The target was a DUF4160 domain-containing protein from Negativicutes: MLYKLLGYTIYFWSGDAGEPVHVHVCQGRPTENATKIWVGERVILEHNKSKIPDADLLKILRFVSQNKKRIIEQWNKHFGI

The starting minibinder, 65 residues long, was: SKADLIKKFIKEAKDFPNALVKYVEAAKKAKKDGSKKAREEAEKAKDNAENSFDILPHILKMIFQ

Folding the sequences together gives this model.
Amino acid sequence: MLYKLLGYTIYFWSGDAGEPVHVHVCQGRPTENATKIWVGERVILEHNKSKIPDADLLKILRFVSQNKKRIIEQWNKHFGI
Amino acid sequence: SKADLIKKFIKEAKDFPNALVKYVEAAKKAKKDGSKKAREEAEKAKDNAENSFDILPHILKMIFQ
């Protein structure tokens, strides 16, 4: 778990190794339908299968964008890259 | 609602030019001052302007859904 925001959890999996940097967003426990956001020079919403309301999703996207350097750093540290 | 999303887009679109002006002013100060503090403030202002710009496409996509 990386962050909690507005009752959502923002995290990445240990099994995400080999993919581009991204985070999952869920309300409550992690699920396979968690919203997925790629984190790089731009922050890109892959999908919103968990159907987070637009107002919350924009707040989450802004938060992820503001923290993207820290998220990338945490990813690289976790996967030893 | 789409009306709320349009209102949010307009606000963010107005905020971005202001953030860009802040970056330009901080960059001018950093060039003239040369200090580490001035360079760090310019870098923060740059990050803020980039983050402000980054949100606009997301709002636009939501409006056109």
């Amino acid at each position: 778990m990386l962050y909690k925001l507005l009752g959502y959890t923002i995290y990445f999996w240990s099994g995400d190794a080999g993919e581009p940097v991204h985070v999952h967003v869920c309300q409550g426990r992690p699920t396979e339908n968690a919203t997925k956001i790629w984190v790089g020079e731009r922050v890109i919403l892959e999908h919103n299968k968990s159907k987070i309301p637009d107002a919350d999703l924009l707040k989450i996207l802004r938060f992820v964008s503001q923290n993207k350097k820290r998220i990338i750093e945490q990813w690289n540290k976790h996967f030893g890259i | 609602s789409k009306a709320d999303l349009i209102k949010k887009f307009i606000k963010e679109a107005k905020d971005f030019p202001n953030a860009l002006v802040k970056y330009v002013e901080a960059a001018k100060k950093a060039k003239k001052d040369g200090s580490k503090k001035a360079r760090e403030e310019a870098e923060k202002a740059k990050d803020n302007a980039e983050n402000s710009f980054d949100i606009l496409p997301h709002i636009l996509k939501m409006i056109f859904q």

The site combined a strand (target Val43 to Glu46) with a helix carrying hydrophobic Leu57, Leu58 and Leu61, followed by polar Arg62, Ser65, Gln66, Lys68 and Lys69. The binder's second helix made most of the contacts. All structures and outcomes here were computed, and none was measured. Each step mutated the parent sequence, meaning the best design so far.

## Step 1: positions 50, 51 and 58

With p.Glu50Met + p.Asn51Asp + p.His58Asn in place, the target was predicted to be engaged about as well as by the parent sequence, which was retained. Binder Asn58 added a backbone hydrogen bond to target Leu45 but lost target Ile44. Binder Asp51 kept target Ser65 and lost Gln66, while position 50 made no steady contact either way. Gains and losses may have cancelled.

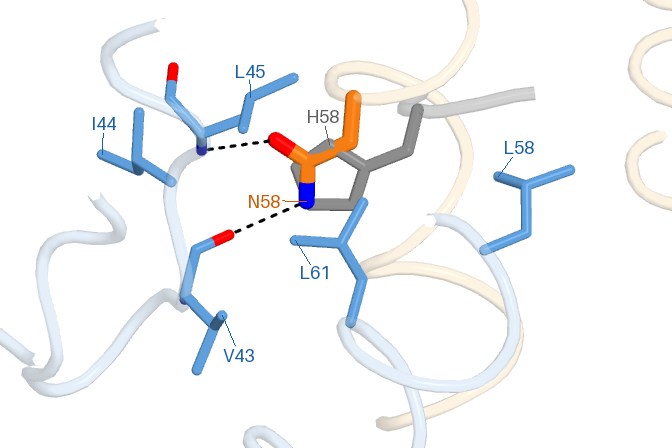
p.His58Asn near target Val43, Ile44, Leu45 and Leu61, with the old side chain gray, the new one orange and target residues blue. In every panel, a dashed line is a polar contact in that particular model; only those that persist from model to model count as bonds in the text.

## Step 2: positions 12, 54 and 55

Where p.Glu12Trp + p.Asp54Glu + p.Ile55Phe was made, predicted affinity fell sharply. In the parent, binder Glu12 had paired with target Arg62, Asp54 had hydrogen-bonded to target Val43 and Ser65, and Ile55 had rested against the target helix. The larger replacements may not have fitted, but the variant could not be placed reliably.

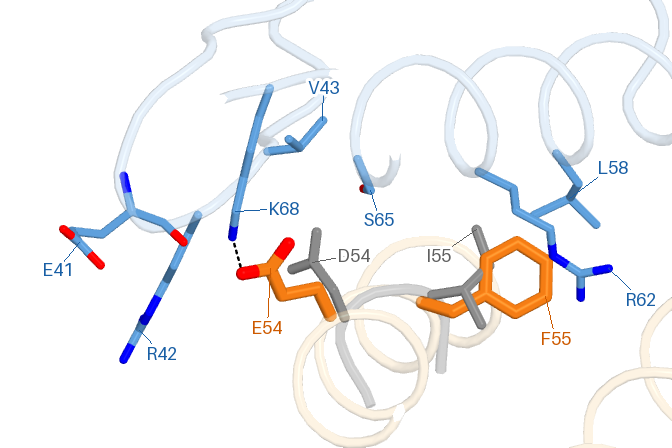
p.Asp54Glu + p.Ile55Phe near target Val43, Leu58, Arg62 and Ser65.

## Step 3: position 8

p.Lys8Glu: predicted binding improved over the parent sequence. This first-helix position still touched target Leu58 and now formed a salt bridge with target Arg62. Swapping a positive charge for a negative one beside an arginine probably explained the gain. Glu8 was carried forward.

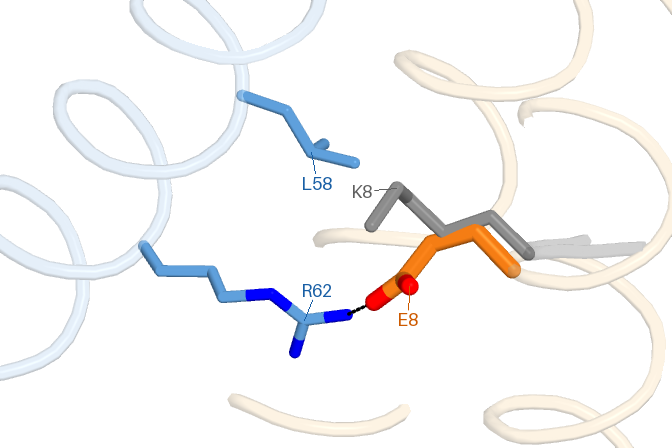
p.Lys8Glu beside target Leu58 and Arg62.

## Step 4: positions 8 and 59

The modelled outcome of p.Glu8Tyr + p.Ile59Phe was a strongly destabilized complex. Both binder positions had leaned on target Leu58. No trustworthy pose emerged, so crowding by the aromatic rings and loss of the acid were only possible explanations.

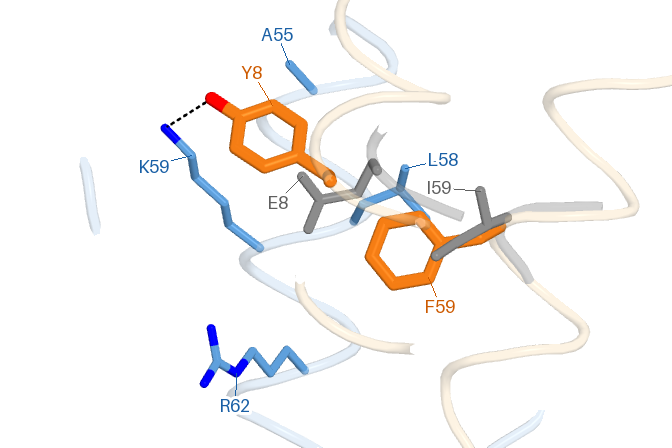
p.Glu8Tyr + p.Ile59Phe around target Leu58 and Arg62.

## Step 5: position 8

With p.Glu8Met in place, predicted engagement was worse than with the parent sequence. Methionine preserved the contact with target Leu58 but could not pair with target Arg62, suggesting that the negative charge contributed something beyond packing.

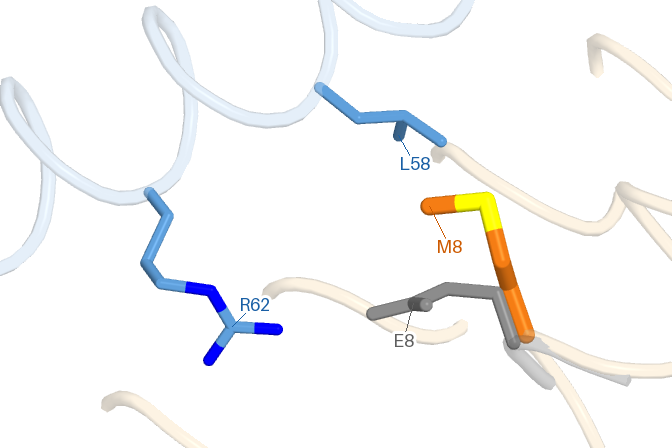
p.Glu8Met beside target Leu58 and Arg62.

## Step 6: positions 27, 48 and 58

Where p.Ala27Gly + p.Asn48Lys + p.His58Asn was made, computed affinity climbed. Binder His58 had hydrogen-bonded to the backbone of target Val43, and Asn58 reached that of Leu45 as well. An amide both donates and accepts hydrogen bonds, which suits an exposed strand edge. Binder positions 27 and 48 made no lasting contact, but Asn58 was never tested alone and had brought no net gain in step 1's combination. All three mutations were kept.

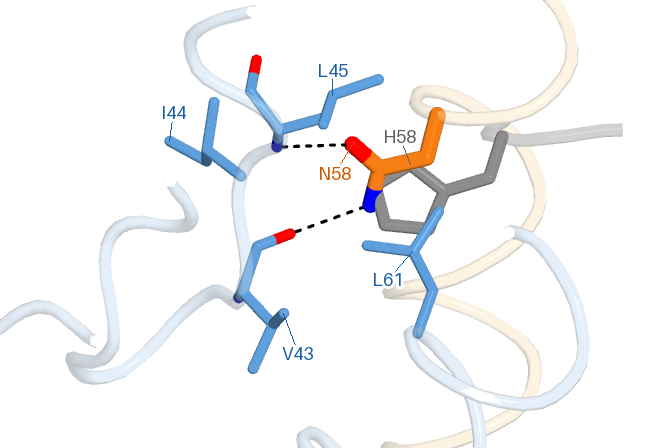
p.His58Asn beside target Val43, Ile44, Leu45 and Leu61.

## Step 7: positions 35, 47 and 51

p.Ser35Thr + p.Asp47Ser + p.Asn51Asp: predicted binding deteriorated versus the parent sequence. Binder Ser47 gave up a salt bridge with target Lys69. Binder Asp51, lacking asparagine's donor group, lost the hydrogen bond to target Arg62's backbone while keeping Ser65. Either loss could have mattered, whereas binder loop residue 35 stayed off the interface.

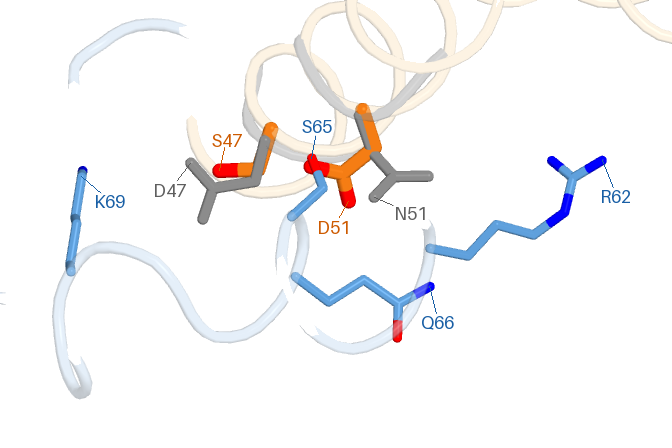
p.Asp47Ser + p.Asn51Asp near target Arg62, Ser65, Gln66 and Lys69.

## Step 8: positions 59 and 61

The computed outcome of p.Ile59Thr + p.Lys61Arg was a less stable complex. Binder Thr59 still met target Leu58, though with a smaller, more polar side chain. Binder Arg61 kept the backbone hydrogen bond to target Leu45, but lost lysine's packing there and its bond to target Glu46's backbone. The two effects could not be separated.

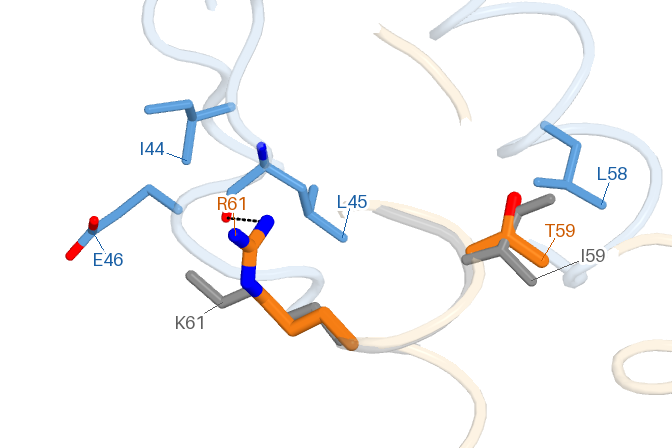
p.Ile59Thr + p.Lys61Arg near target Leu45, Glu46 and Leu58.

## Step 9: positions 8, 54 and 55

With p.Glu8Lys + p.Asp54Asn + p.Ile55Val in place, the target was predicted to be engaged far worse. The mutations removed the acids paired with target Arg62 and Lys68 and shortened the side chain against target Leu61. Poorer charge matching was plausible, but the variant's placement was too uncertain to show new contacts.

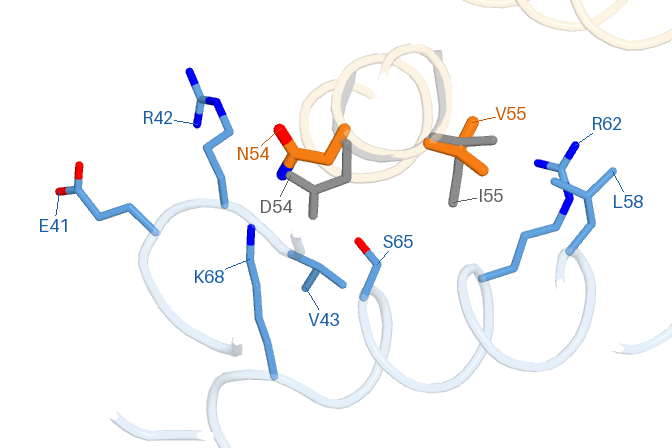
p.Asp54Asn + p.Ile55Val, laid onto the parent's pose, near target Val43, Arg62, Ser65 and Lys68.

## Step 10: positions 29 and 51

Where p.Lys29Arg + p.Asn51Glu was made, expected affinity rose. Binder Glu51 traded hydrogen bonds with target Ser65 and the Arg62 backbone for a salt bridge to target Arg62 and a hydrogen bond to Gln66. Its reach and charge were the likelier cause, since binder residue 29 had no steady partner, although the pair was only tested together. Both were carried forward.

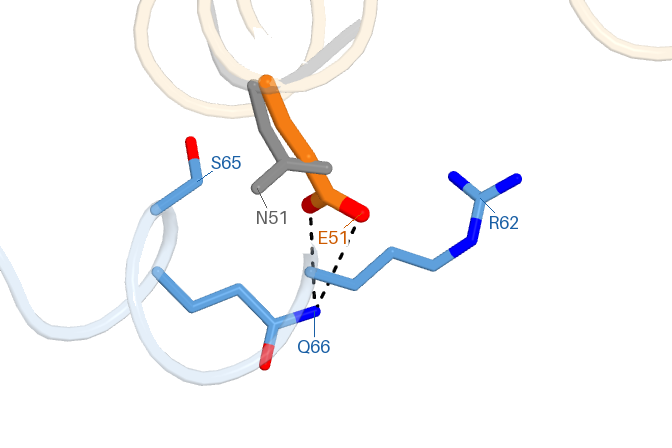
p.Asn51Glu beside target Arg62, Ser65 and Gln66.

## Step 11: position 33

p.Asp33Glu: predicted binding held about steady, and the parent sequence stayed. Neither side chain engaged the target. Binder Glu43 and Asp47 lost their salt bridges to target Lys69 without evident cost, hinting that these contributed little.

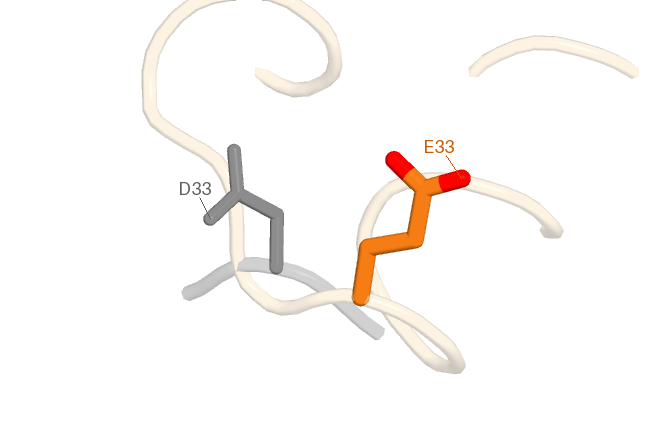
p.Asp33Glu, with no target residue close enough to draw.

## Step 12: position 21

The modelled outcome of p.Val21Ala was a complex of about unchanged stability. This first-helix position had no consistent target contact before or after, and the mutation was not kept.

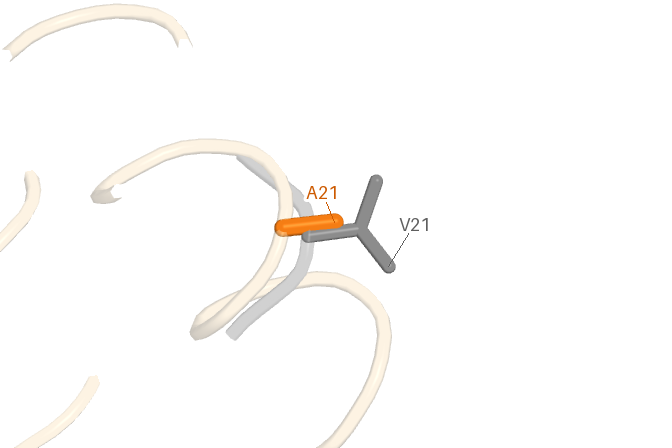
p.Val21Ala, with no target residue within drawing range.

## Step 13: positions 8, 51 and 58

With p.Glu8Val + p.Glu51Asp + p.Asn58Thr in place, predicted engagement was far worse than with the parent sequence. Binder Val8 still touched target Leu58, by then Glu8's only steady partner, and binder Thr58 preserved the strand hydrogen bonds. The shorter Asp51 lost target Arg62 and Gln66, making it the leading suspect, though binder Asp54 also lost a salt bridge to target Arg42.

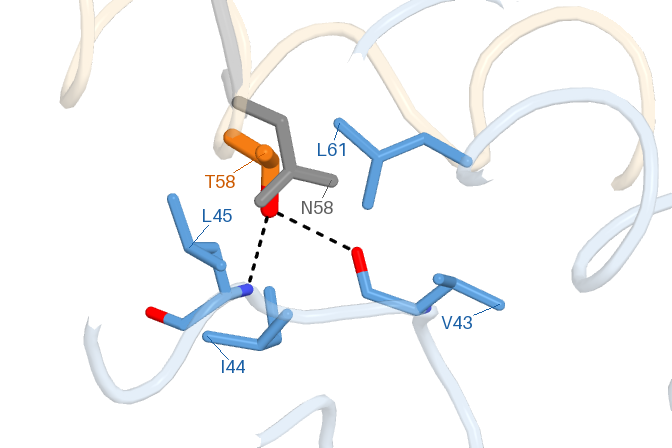
p.Asn58Thr beside target Val43, Ile44, Leu45 and Leu61.

## Step 14: position 50

Where p.Glu50Asp was made, predicted affinity climbed. Binder Glu50 had only grazed target Arg42, Ser65 and Lys68, whereas Asp50 formed a salt bridge with that lysine. Here the shorter acid apparently held its charge in a better place. The bridges to target Lys69 disappeared again, and Asp50 joined the parent sequence.

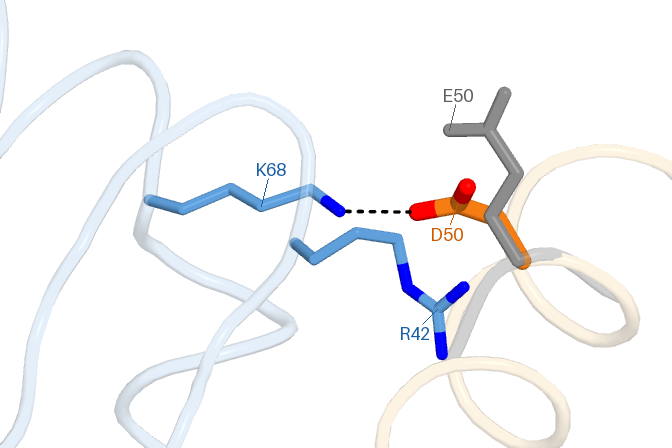
p.Glu50Asp beside target Arg42 and Lys68.

## Step 15: positions 50, 51 and 53

p.Asp50Glu + p.Glu51Asn + p.Phe53Tyr: computed binding deteriorated greatly. The two reversions removed salt bridges to target Lys68 and Arg62. A new hydrogen bond from binder Tyr53 to target Arg42 and restored bridges to target Lys69 did not compensate.

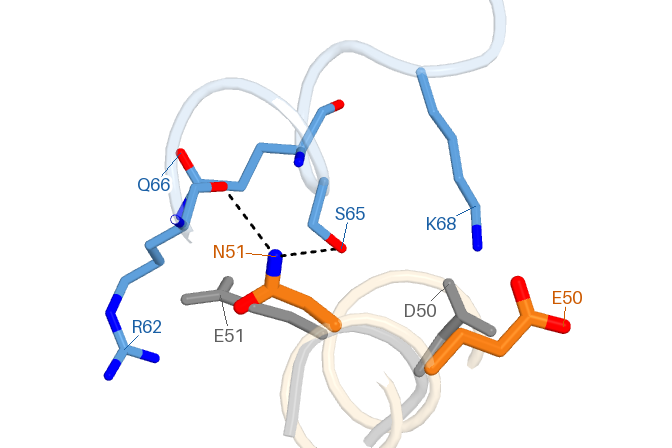
p.Asp50Glu + p.Glu51Asn near target Arg62, Ser65, Gln66 and Lys68.

## Step 16: position 53

The predicted outcome of p.Phe53Tyr was a complex about as stable as the parent's, so Phe53 stayed. Either ring lay against target Arg42. This pointed to the reversions as the likely cause of step 15's drop.

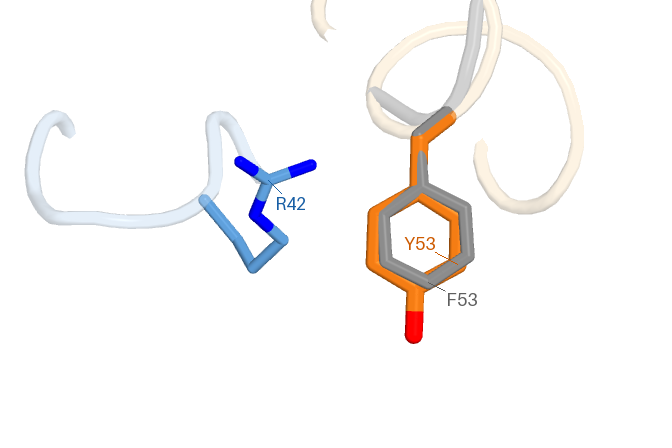
p.Phe53Tyr beside target Arg42.

## The resulting design and the target's preferences

The best design came from step 14 and was predicted to bind far better than the start: SKADLIKEFIKEAKDFPNALVKYVEAGKRAKKDGSKKAREEAEKAKDKADESFDILPNILKMIFQ

It carried p.Lys8Glu + p.Ala27Gly + p.Lys29Arg + p.Asn48Lys + p.Glu50Asp + p.Asn51Glu + p.His58Asn.

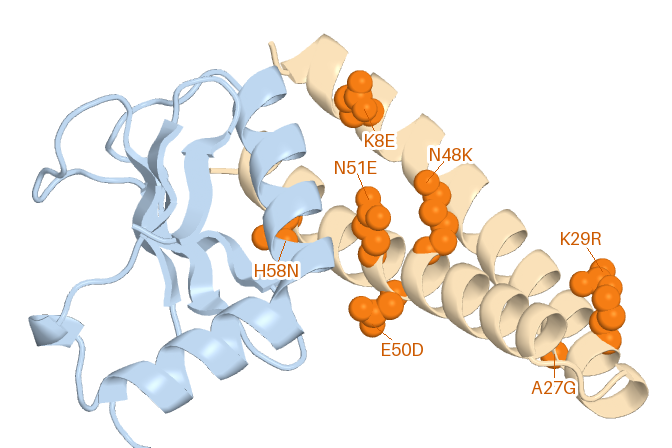
The final complex, with the target pale blue, the binder pale orange and side chains that differ from the start as orange spheres.

The predictions favored binder acids of suitable length facing the target's basic residues: Asp50 for Lys68, Glu51 and Glu12 for Arg62, and Asp54 for Arg42 and Lys68. Glutamate also beat lysine and methionine at binder position 8, although its salt bridge did not persist in the final model.

Along the target strand, the favored design offered backbone hydrogen bonds from binder Asp54, Asn58 and Lys61, with an aromatic ring at position 53 against target Arg42. Binder Ile55, Ile59 and Met62 covered the target's helical leucines with nonaromatic, hydrophobic side chains.

The predictions argued against removing those acids, shortening binder Glu51, or making Ile55 and Ile59 bulkier or smaller, though most of that evidence came from combined mutations. Salt bridges to target Lys69 appeared dispensable.